The target is a MazF family transcriptional regulator from Alphaproteobacteria.

Target sequence: MTCKPGILVVVPFPFADLSFRKKRPVLALTFPDRYGDFIGLAITSVPTQENAMHLEPSDLIIGALPLPSWIRLDKVYTLGTESITRELAEVRPDVLVRIIRSTCAIVGLASAVTPL

Starting antibody Fv, with the heavy and light chains each numbered sequentially: VH: QVQLLESGGKLVKPGGSLRLSCAASGFTISRHLVIWIRQAPGKGLEWISYIDPGNGKTIYADSLMGRFTISRDNAKNSLYLQMNSLRTEDTAVYYCARAPFFPDPDDEDVDEDEHWGQGTLVTVSS VL: DIVMTQSPLSLPVTPGEPASISCRSSQSYQQDRFPAALEWYLQKPGQSPQLLIYLLDDRESGVPDRFSGSGSGTDFTLKISRVEAEDAGVYYCMQLYRDPRTFGGGTKVEIK

Predicted starting complex, target first:
């Protein structure tokens, strides 16, 4: 199992009680670091208008999601690769670039770019 | 507690029309995937239709040949199935079911499980 | 539409023995590392259907661990390690990989 940018993986929810029985998808944004940690975005099947991207089947190059889903561009988590139970899908590279740019804008990239 | 209650099933003649209702309680229907499924007497399950909760796109089983229309009324927290040009083959128990879902990451106390209504019987007969 | 073919149609089982139900799809939408979006349902006599397994092999809340799902490509299996009397009913697979979603034809499990 290889965690890489653009892979949708199934994990126990971050910081949730491990007795919680449902798992959910997360979009990996990074390769694992030397400690086996990666950065991901939460995914929900609850329609979300703000700071979210509706994920369409055509946005995936492989695999599928069982539900209409939204990537929460503002819900950034650090997760261990040991918590990944399976891979579900992979987004297209152009879709991944749009997602990363949108998340960066939310965390202040646009306001952090200093004019002269 | 999550509940789904179908209603509107009755005896109708071939060629007739009927609207089924699915009243939801314990959750907001516009935030979830709720699906119509039917089962003819003594037969298996047949997936019918859903409406995408985000963009409102409707999906139908091809066997319906455009005769059915799904809709939702968010103010009444209800899902509907308008059935036209009914045939004897449409005789079935009609269920609505809420699919399991991936909660909002900020929500802590949600019922994530699938739930079914008890069904409503539609009989199409002369 | 994707056709889901189940076998056997009927499965009599002695209590305490294992059971295995097969589901085959008319198309493959999975590579080796990405399991199919597949669900298993049980309809007990006189009841509405209930979800047992989602995402190929994850159990719904309250489903005993004697139920397990597996599969790849076009071939999927639900196993019951030790059948109990309460497991009687009709089992359905359903694919969620493409719309419209489709159920298999059902497998009736009977307790002898």
């Amino acid at each position: 199992m290889t965690c890489k940018p653009g892979i949708l993986v199934v994990v126990p929810f971050p910081f949730a009680d491990l007795s919680f029985r449902k798992k959910r998808p997360v979009l990996a944004l990074t390769f694992p670091d030397r400690y086996g940690d990666f950065i991901g975005l939460a995914i929900t099947s609850v329609p979300t208008q703000e700071n979210a991207m509706h994920l369409e089947p055509s946005d995936l190059i492989i695999g599928a999601l069982p539900l209409p889903s939204w990537i929460r561009l503002d819900k950034v988590y650090t997760l261990g690769t040991e918590s990944i139970t399976r891979e579900l899908a992979e987004v297209r590279p152009d879709v991944l670039v749009r997602i990363i740019r949108s998340t960066c804008a939310i965390v202040g990239l646009a306001s952090a770019v200093t004019p002269l | 507690q999550v509940q789904l209650l179908e209603s509107g099933g009755k005896l109708v003649k071939p060629g007739g029309s009927l609207r089924l209702s699915c009243a939801a309680s314990g959750f907001t229907i516009s935030r979830h995937l709720v699906i119509w499924i039917r089962q003819a007497p003594g037969k298996g399950l047949e997936w019918i239709s859903y409406i995408d909760p985000g963009n409102g796109k409707t999906i139908y089983a091809d066997s319906l040949m455009g005769r059915f229309t799904i809709s939702r009324d968010n103010a009444k927290n209800s899902l509907y199935l308008q059935m036209n040009s009914l045939r004897t083959e449409d005789t079935a128990v009609y269920y609505c079911a809420r699919a399991p879902f991936f909660p909002d990451p900020d929500d802590e106390d949600v019922d994530e499980d699938e739930h079914w209504g008890q069904g409503t019987l539609v009989t199409v007969s002369s | 539409d994707i056709v889901m073919t189940q076998s056997p149609l009927s499965l009599p089982v002695t209590p305490g023995e294992p059971a295995s139900i097969s589901c085959r799809s008319s198309q493959s939408y999975q590579q080796d590392r990405f399991p199919a979006a597949l669900e298993w349902y049980l309809q007990k006599p006189g009841q509405s259907p209930q979800l047992l397994i989602y995402l190929l092999d994850d159990r719904e809340s309250g489903v005993p661990d004697r139920f397990s799902g597996s599969g790849s490509g076009t071939d999927f299996t639900l196993k019951i390690s030790r059948v109990e009397a309460e497991d009687a009913g009709v089992y359905y697979c359903m694919q969620l990989y493409r719309d419209p979603r489709t159920f298999g034809g059902g497998t009736k499990v009977e307790i002898k």

All structures and binding effects described here are computed, not measured by experiment.

## Variant 1: heavy 52, light 34

What follows from heavy p.Asp52Ile with light p.Phe34His? In CDR-H2, Asp52 rests against target Pro68, while Phe34 in CDR-L1 covers target Ile62, Glu87, Leu88 and Ala89.

Prediction: Binding is essentially unchanged, and the starting design remains the current lead. Ile52 still meets Pro68, but His34 keeps only Glu87, and heavy Asp109 comes near the like-charged target Asp17. The contacts do not explain why these changes cost so little.

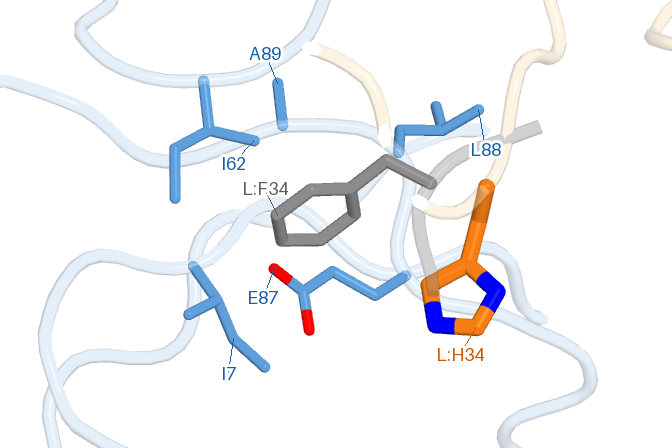
Light p.Phe34His beside target Ile62, Glu87, Leu88 and Ala89, with the old side chain gray, the new one orange and target residues blue. The close-ups each come from a single predicted structure, whose polar contacts are dashed; the text follows the consensus of the predictions, so the two can differ.

## Variant 2: heavy 102, light 97

How does heavy p.Phe102Trp fare alongside light p.Tyr97Thr? Phe102 in CDR-H3 sits among target Pro25, Thr44, Ser45, Pro66 and Leu67, its backbone hydrogen-bonding to Thr44 and Ser45. Tyr97 in CDR-L3 touches target Ala64.

Prediction: The pair is predicted to strengthen binding and becomes the current lead. Trp102 preserves those interactions and adds target Arg24, whereas Thr97 has no lasting contact. The larger ring may fill the site better, though neither replacement is tested alone.

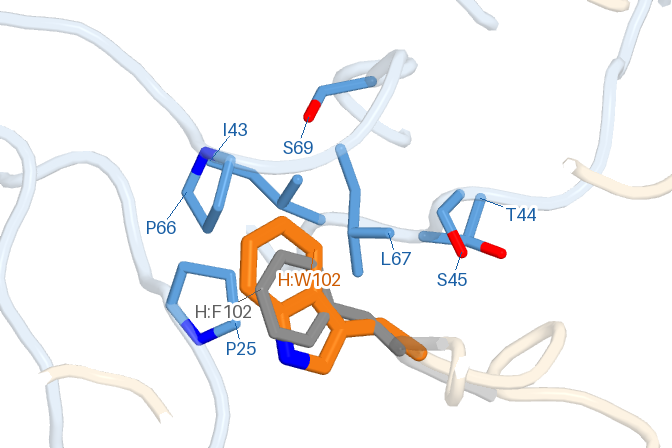
Heavy p.Phe102Trp among target Pro25, Thr44, Ser45, Pro66 and Leu67.

## Variant 3: light 56 and 96

What happens with light p.Leu56Ser and p.Leu96Phe? Leu56 in CDR-L2 leans on target Arg86, and Leu96 in CDR-L3 on target Pro66.

Prediction: Predicted binding is weaker, so both leucines stay. Ser56 only grazes Arg86, while Phe96 still meets Pro66. Lost nonpolar contact at 56 or an awkward fit for the rigid ring at 96 could be responsible.

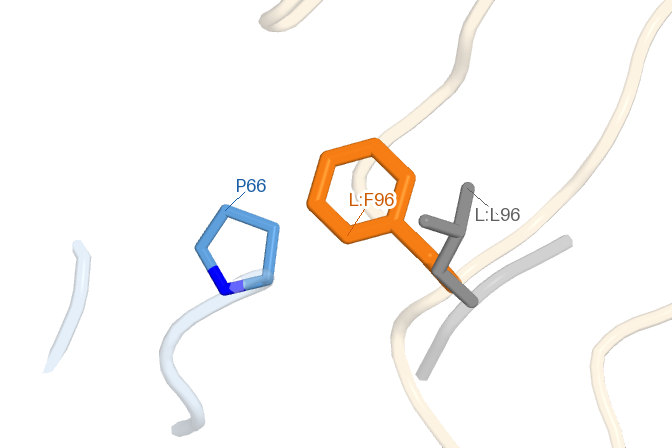
Light p.Leu96Phe next to target Pro66.

## Variant 4: heavy 53, light 55

What do heavy p.Pro53Asp and light p.Leu55Tyr do together? Pro53 in CDR-H2 touches target Pro68. Leu55 in CDR-L2 touches target Pro66 and hydrogen-bonds through its backbone to Arg86.

Prediction: By the model, this variant is less likely to bind, and it is dropped. Asp53 trades Pro68 for target Pro47 and Trp70. Tyr55 adds target Leu88, but light Leu56 loses Arg86. Placing a carboxylate against nonpolar rings may cost more than the new contacts return.

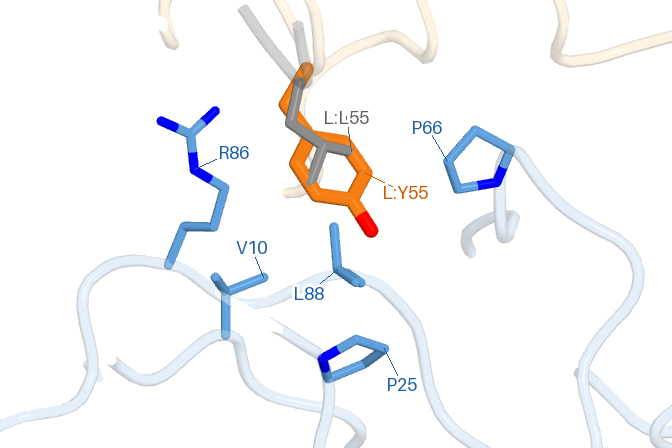
Light p.Leu55Tyr near target Pro66, Arg86 and Leu88.

## Variant 5: heavy 101, light 97

What is the effect of heavy p.Phe101Pro with light p.Thr97Tyr, which restores the original tyrosine? Phe101 in CDR-H3 lies against target Val46, and Thr97 has no steady partner.

Prediction: Predicted binding is stronger, making this the current lead. Pro101 merely brushes target Ser45 and Leu67, while Tyr97 meets target Gly63 and Ala64. Heavy Arg31, Leu33 and Pro53 gain contact with target Val46, Pro68 and Pro47, respectively. Proline may hold the loop in a favorable shape, but the tyrosine could also contribute.

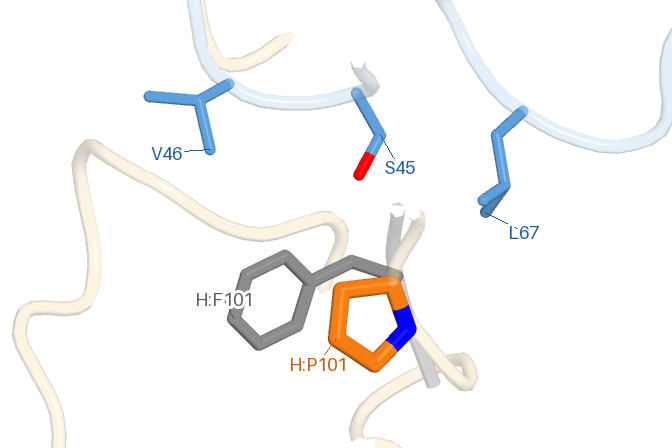
Heavy p.Phe101Pro near target Ser45, Val46 and Leu67.

## Variant 6: light 34 and 35

How do light p.Phe34Trp and p.Pro35Tyr affect CDR-L1? Phe34 spans target Ile62, Gly63, Glu87, Leu88 and Ala89, while Pro35 scarcely reaches Arg86.

Prediction: The model finds no real difference in binding, and the current lead stands. Trp34 gains target Ile7 and Glu90 but loses Gly63, and Tyr35 remains marginal. This patch seems to accept a larger ring without rewarding it.

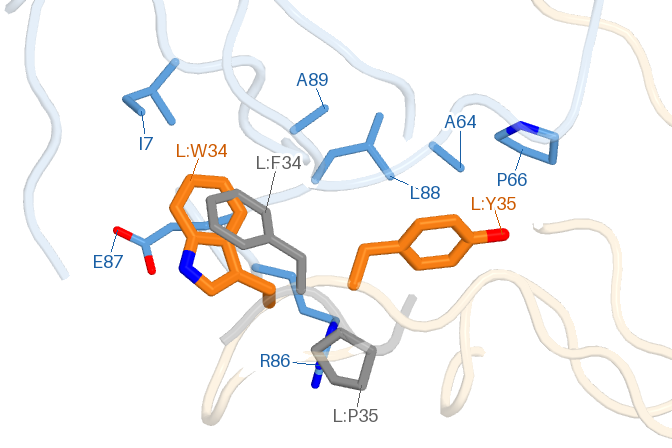
Light p.Phe34Trp and p.Pro35Tyr near target Ile7, Arg86, Glu87, Leu88 and Ala89.

## Variant 7: heavy 106, light 60

What comes of heavy p.Asp106Pro plus light p.Glu60Asp? Asp106 in CDR-H3 forms salt bridges with target Arg72 and Lys75, as Glu60 in CDR-L2 does with target Lys22.

Prediction: Predicted binding holds level, and neither replacement is kept. Pro106 gives up the salt bridges but rests against Lys75, and the shorter Asp60 still pairs with Lys22. The charge at 106 appears dispensable, perhaps because water competes for such ion pairs.

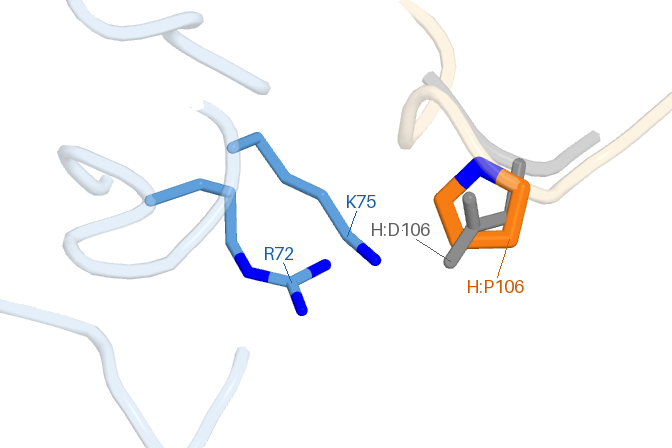
Heavy p.Asp106Pro beside target Arg72 and Lys75.

## Variant 8: heavy 52, light 29

How does the model treat heavy p.Asp52Thr with light p.Tyr29Asp? Asp52 adjoins target Pro68, and Tyr29 in CDR-L1 only skims target Ile62.

Prediction: Binding is about the same, leaving the current lead in place. Thr52 maintains the Pro68 contact, and Asp29 has no regular partner. Since isoleucine is also tolerated at 52, that position probably needs no charge.

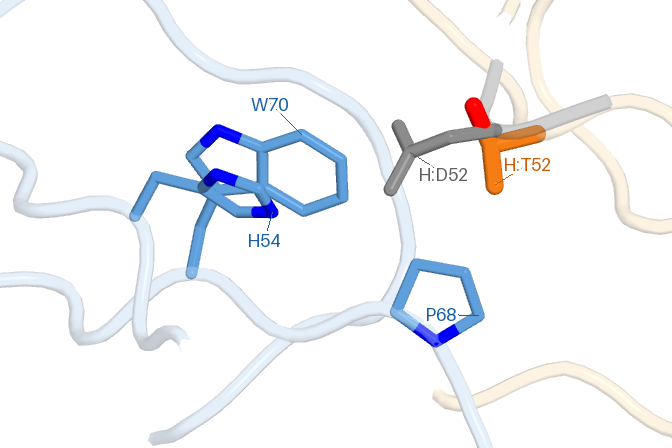
Heavy p.Asp52Thr near target His54, Pro68 and Trp70.

## Variant 9: heavy 99 and 102

What happens when CDR-H3 takes heavy p.Ala99Phe and p.Trp102Tyr? Ala99 hardly touches target Leu67. Trp102 contacts target Arg24, Pro25, Ile43 to Ser45 and Leu65 to Leu67, with backbone hydrogen bonds to Thr44 and Ser45.

Prediction: These replacements are predicted to weaken binding and are discarded. Phe99 reaches target Pro66 and Leu67. Tyr102 hydrogen-bonds to target Ser69 and the Leu67 backbone but loses Arg24, Leu65 and the bond to Thr44. Heavy Asp104 also loses its links to target Thr44 and Arg72, suggesting that either new ring may displace the loop.

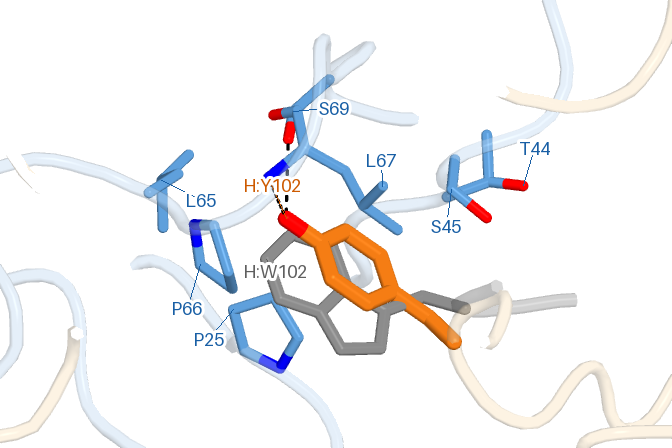
Heavy p.Trp102Tyr among target Pro25, Thr44, Ser45, Leu67 and Ser69.

## Variant 10: heavy 33 and 52

What results from heavy p.Leu33His with p.Asp52Phe? Leu33 in CDR-H1 lies against target Leu67 and Pro68, and Asp52 shares Pro68.

Prediction: Predicted binding is much weaker, so the current lead is retained. Both new residues keep those contacts, and His33 adds a hydrogen bond to the Pro68 backbone, but heavy Pro53 loses Pro68. The rings may crowd this proline, or polar histidine may suit the spot less well than leucine.

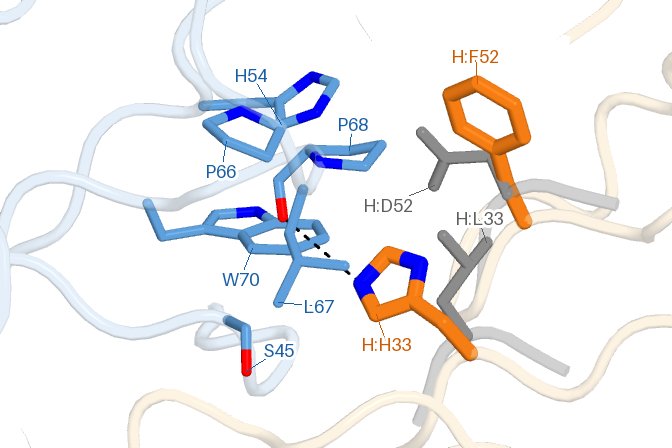
Heavy p.Leu33His and p.Asp52Phe around target Leu67, Pro68 and Trp70.

## Variant 11: light 34 and 54

How do light p.Phe34Leu and p.Tyr54Lys fare? Phe34 covers target Ile62, Gly63 and Glu87 to Ala89, while the framework residue Tyr54 lies against target Lys22.

Prediction: The variant is less likely to bind, by the model, and is set aside. Leu34 keeps only Ile62 and Gly63, Lys54 finds no stable contact, and heavy Trp102 loses backbone hydrogen bonding to target Thr44 and Ser45. Histidine at 34 sheds contacts without evident cost, so placing a positive charge near Lys22 may be the greater problem.

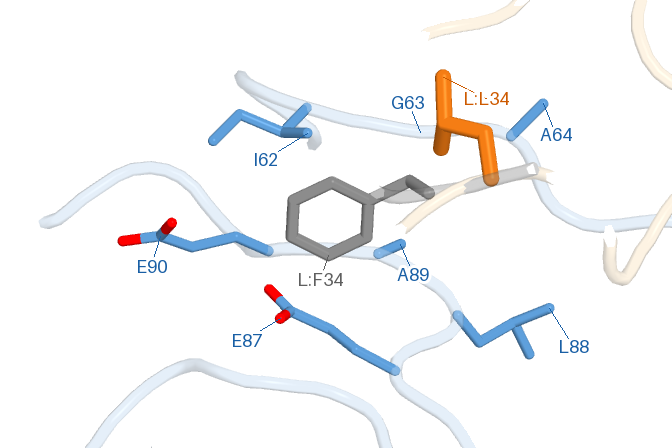
Light p.Phe34Leu near target Ile62, Gly63, Glu87, Leu88 and Ala89.

## Variant 12: heavy 104, light 96

What follows from heavy p.Asp104Phe with light p.Leu96Ser? Asp104 in CDR-H3 forms a salt bridge with target Arg72 and a backbone hydrogen bond to Thr44. Leu96 touches target Pro66.

Prediction: The pair is predicted to weaken binding sharply and is not adopted. Phe104 instead meets target Phe13, Ala42, Lys75 and Tyr77. Heavy Asp107 takes over Thr44 and Arg72, while heavy Pro105 loses Ala42, Arg72 and Lys75. Ser96 hardly reaches Pro66. Both the apparent loop rearrangement and the thinner nonpolar contact could matter.

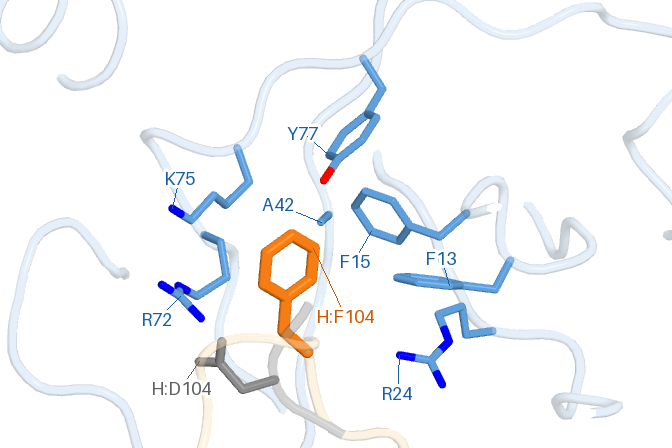
Heavy p.Asp104Phe among target Phe13, Ala42, Arg72, Lys75 and Tyr77.

## Variant 13: light 96

What does light p.Leu96Met do alone? Leu96 sits against target Pro66.

Prediction: Predicted binding barely moves, and leucine stays. Met96 preserves the contact. A medium-sized nonpolar side chain seems sufficient here, consistent with the poorer showing of the serine and phenylalanine variants, although each of those carries another replacement.

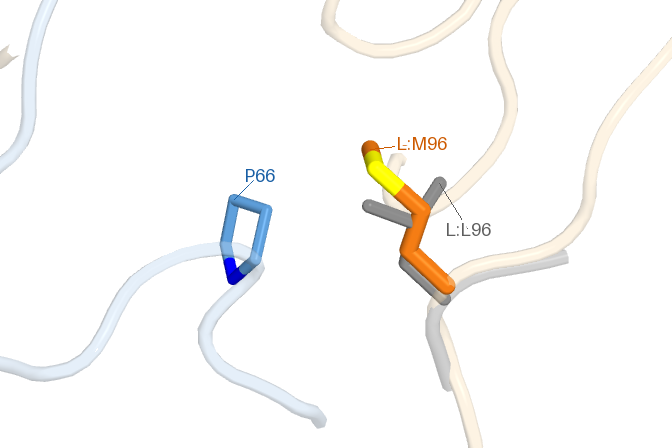
Light p.Leu96Met next to target Pro66.

## Variant 14: heavy 100

What is the effect of heavy p.Pro100Tyr? In CDR-H3, Pro100 makes only glancing contact with target Lys22 and Leu67.

Prediction: This replacement is predicted to strengthen binding and joins the current lead. Tyr100 presses against both residues, although heavy Trp102 loses target Leu65. The ring probably fills spare room between leucine and the hydrocarbon stem of lysine, and no other replacement shares the credit.

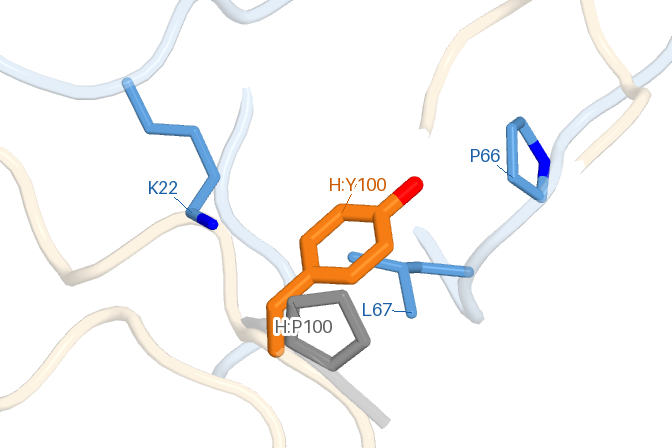
Heavy p.Pro100Tyr near target Lys22, Pro66 and Leu67.

## Variant 15: light 97

What comes of light p.Tyr97Leu? Tyr97 touches target Ala64.

Prediction: Binding is comparable, so tyrosine remains. Leu97 only brushes Ala64, while light Gln30 regains target Ile62. The ring at 97 appears to add little, hinting that heavy Pro101 matters more in variant 5.

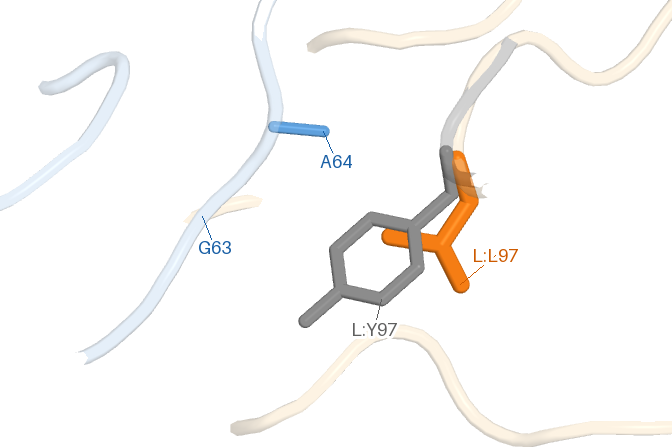
Light p.Tyr97Leu beside target Gly63 and Ala64.

## What this target wants

The best design is variant 14, which carries heavy p.Pro100Tyr, p.Phe101Pro and p.Phe102Trp with the original light chain. Its predicted binding is far stronger than at the start, and its interface is modelled with confidence.

Final sequence: VH: QVQLLESGGKLVKPGGSLRLSCAASGFTISRHLVIWIRQAPGKGLEWISYIDPGNGKTIYADSLMGRFTISRDNAKNSLYLQMNSLRTEDTAVYYCARAYPWPDPDDEDVDEDEHWGQGTLVTVSS VL: DIVMTQSPLSLPVTPGEPASISCRSSQSYQQDRFPAALEWYLQKPGQSPQLLIYLLDDRESGVPDRFSGSGSGTDFTLKISRVEAEDAGVYYCMQLYRDPRTFGGGTKVEIK

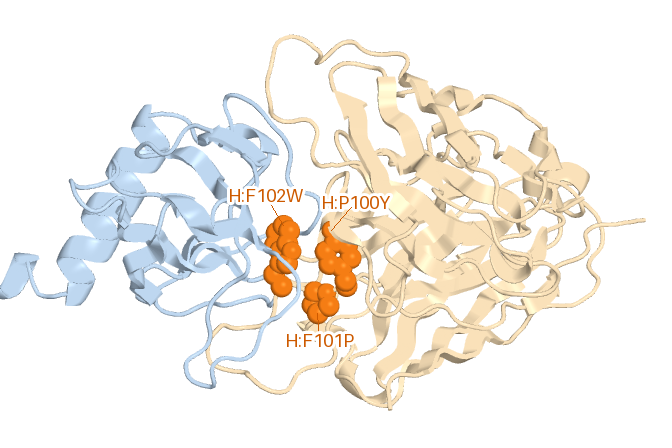
The final complex, with the target pale blue, the binder pale orange and side chains that differ from the start as orange spheres.

The predictions favor an interface centered on heavy CDR-H3: tyrosine at 100 against target Lys22 and Leu67, proline at 101, and tryptophan at 102 with its backbone bonded to target Thr44 and Ser45. Heavy Asp104 continues that grip through target Thr44 and Arg72.

Around this core, they favor leucine at heavy 33, proline at heavy 53 and a modestly sized residue at heavy 52 against target Pro68. In the light chain, they favor leucine or methionine at 96 against target Pro66, an aromatic ring at 34, and Tyr54 beside target Lys22. Acidic light residues 57, 58 and 60 complement target Arg86, Lys23 and Lys22. Heavy 106 and light 29 and 97 appear tolerant.

The predictions, mostly from paired replacements, discourage positive charge near target Lys22, added bulk or charge around target Pro68, and changes that loosen CDR-H3 from target Thr44, even when they bring new contacts.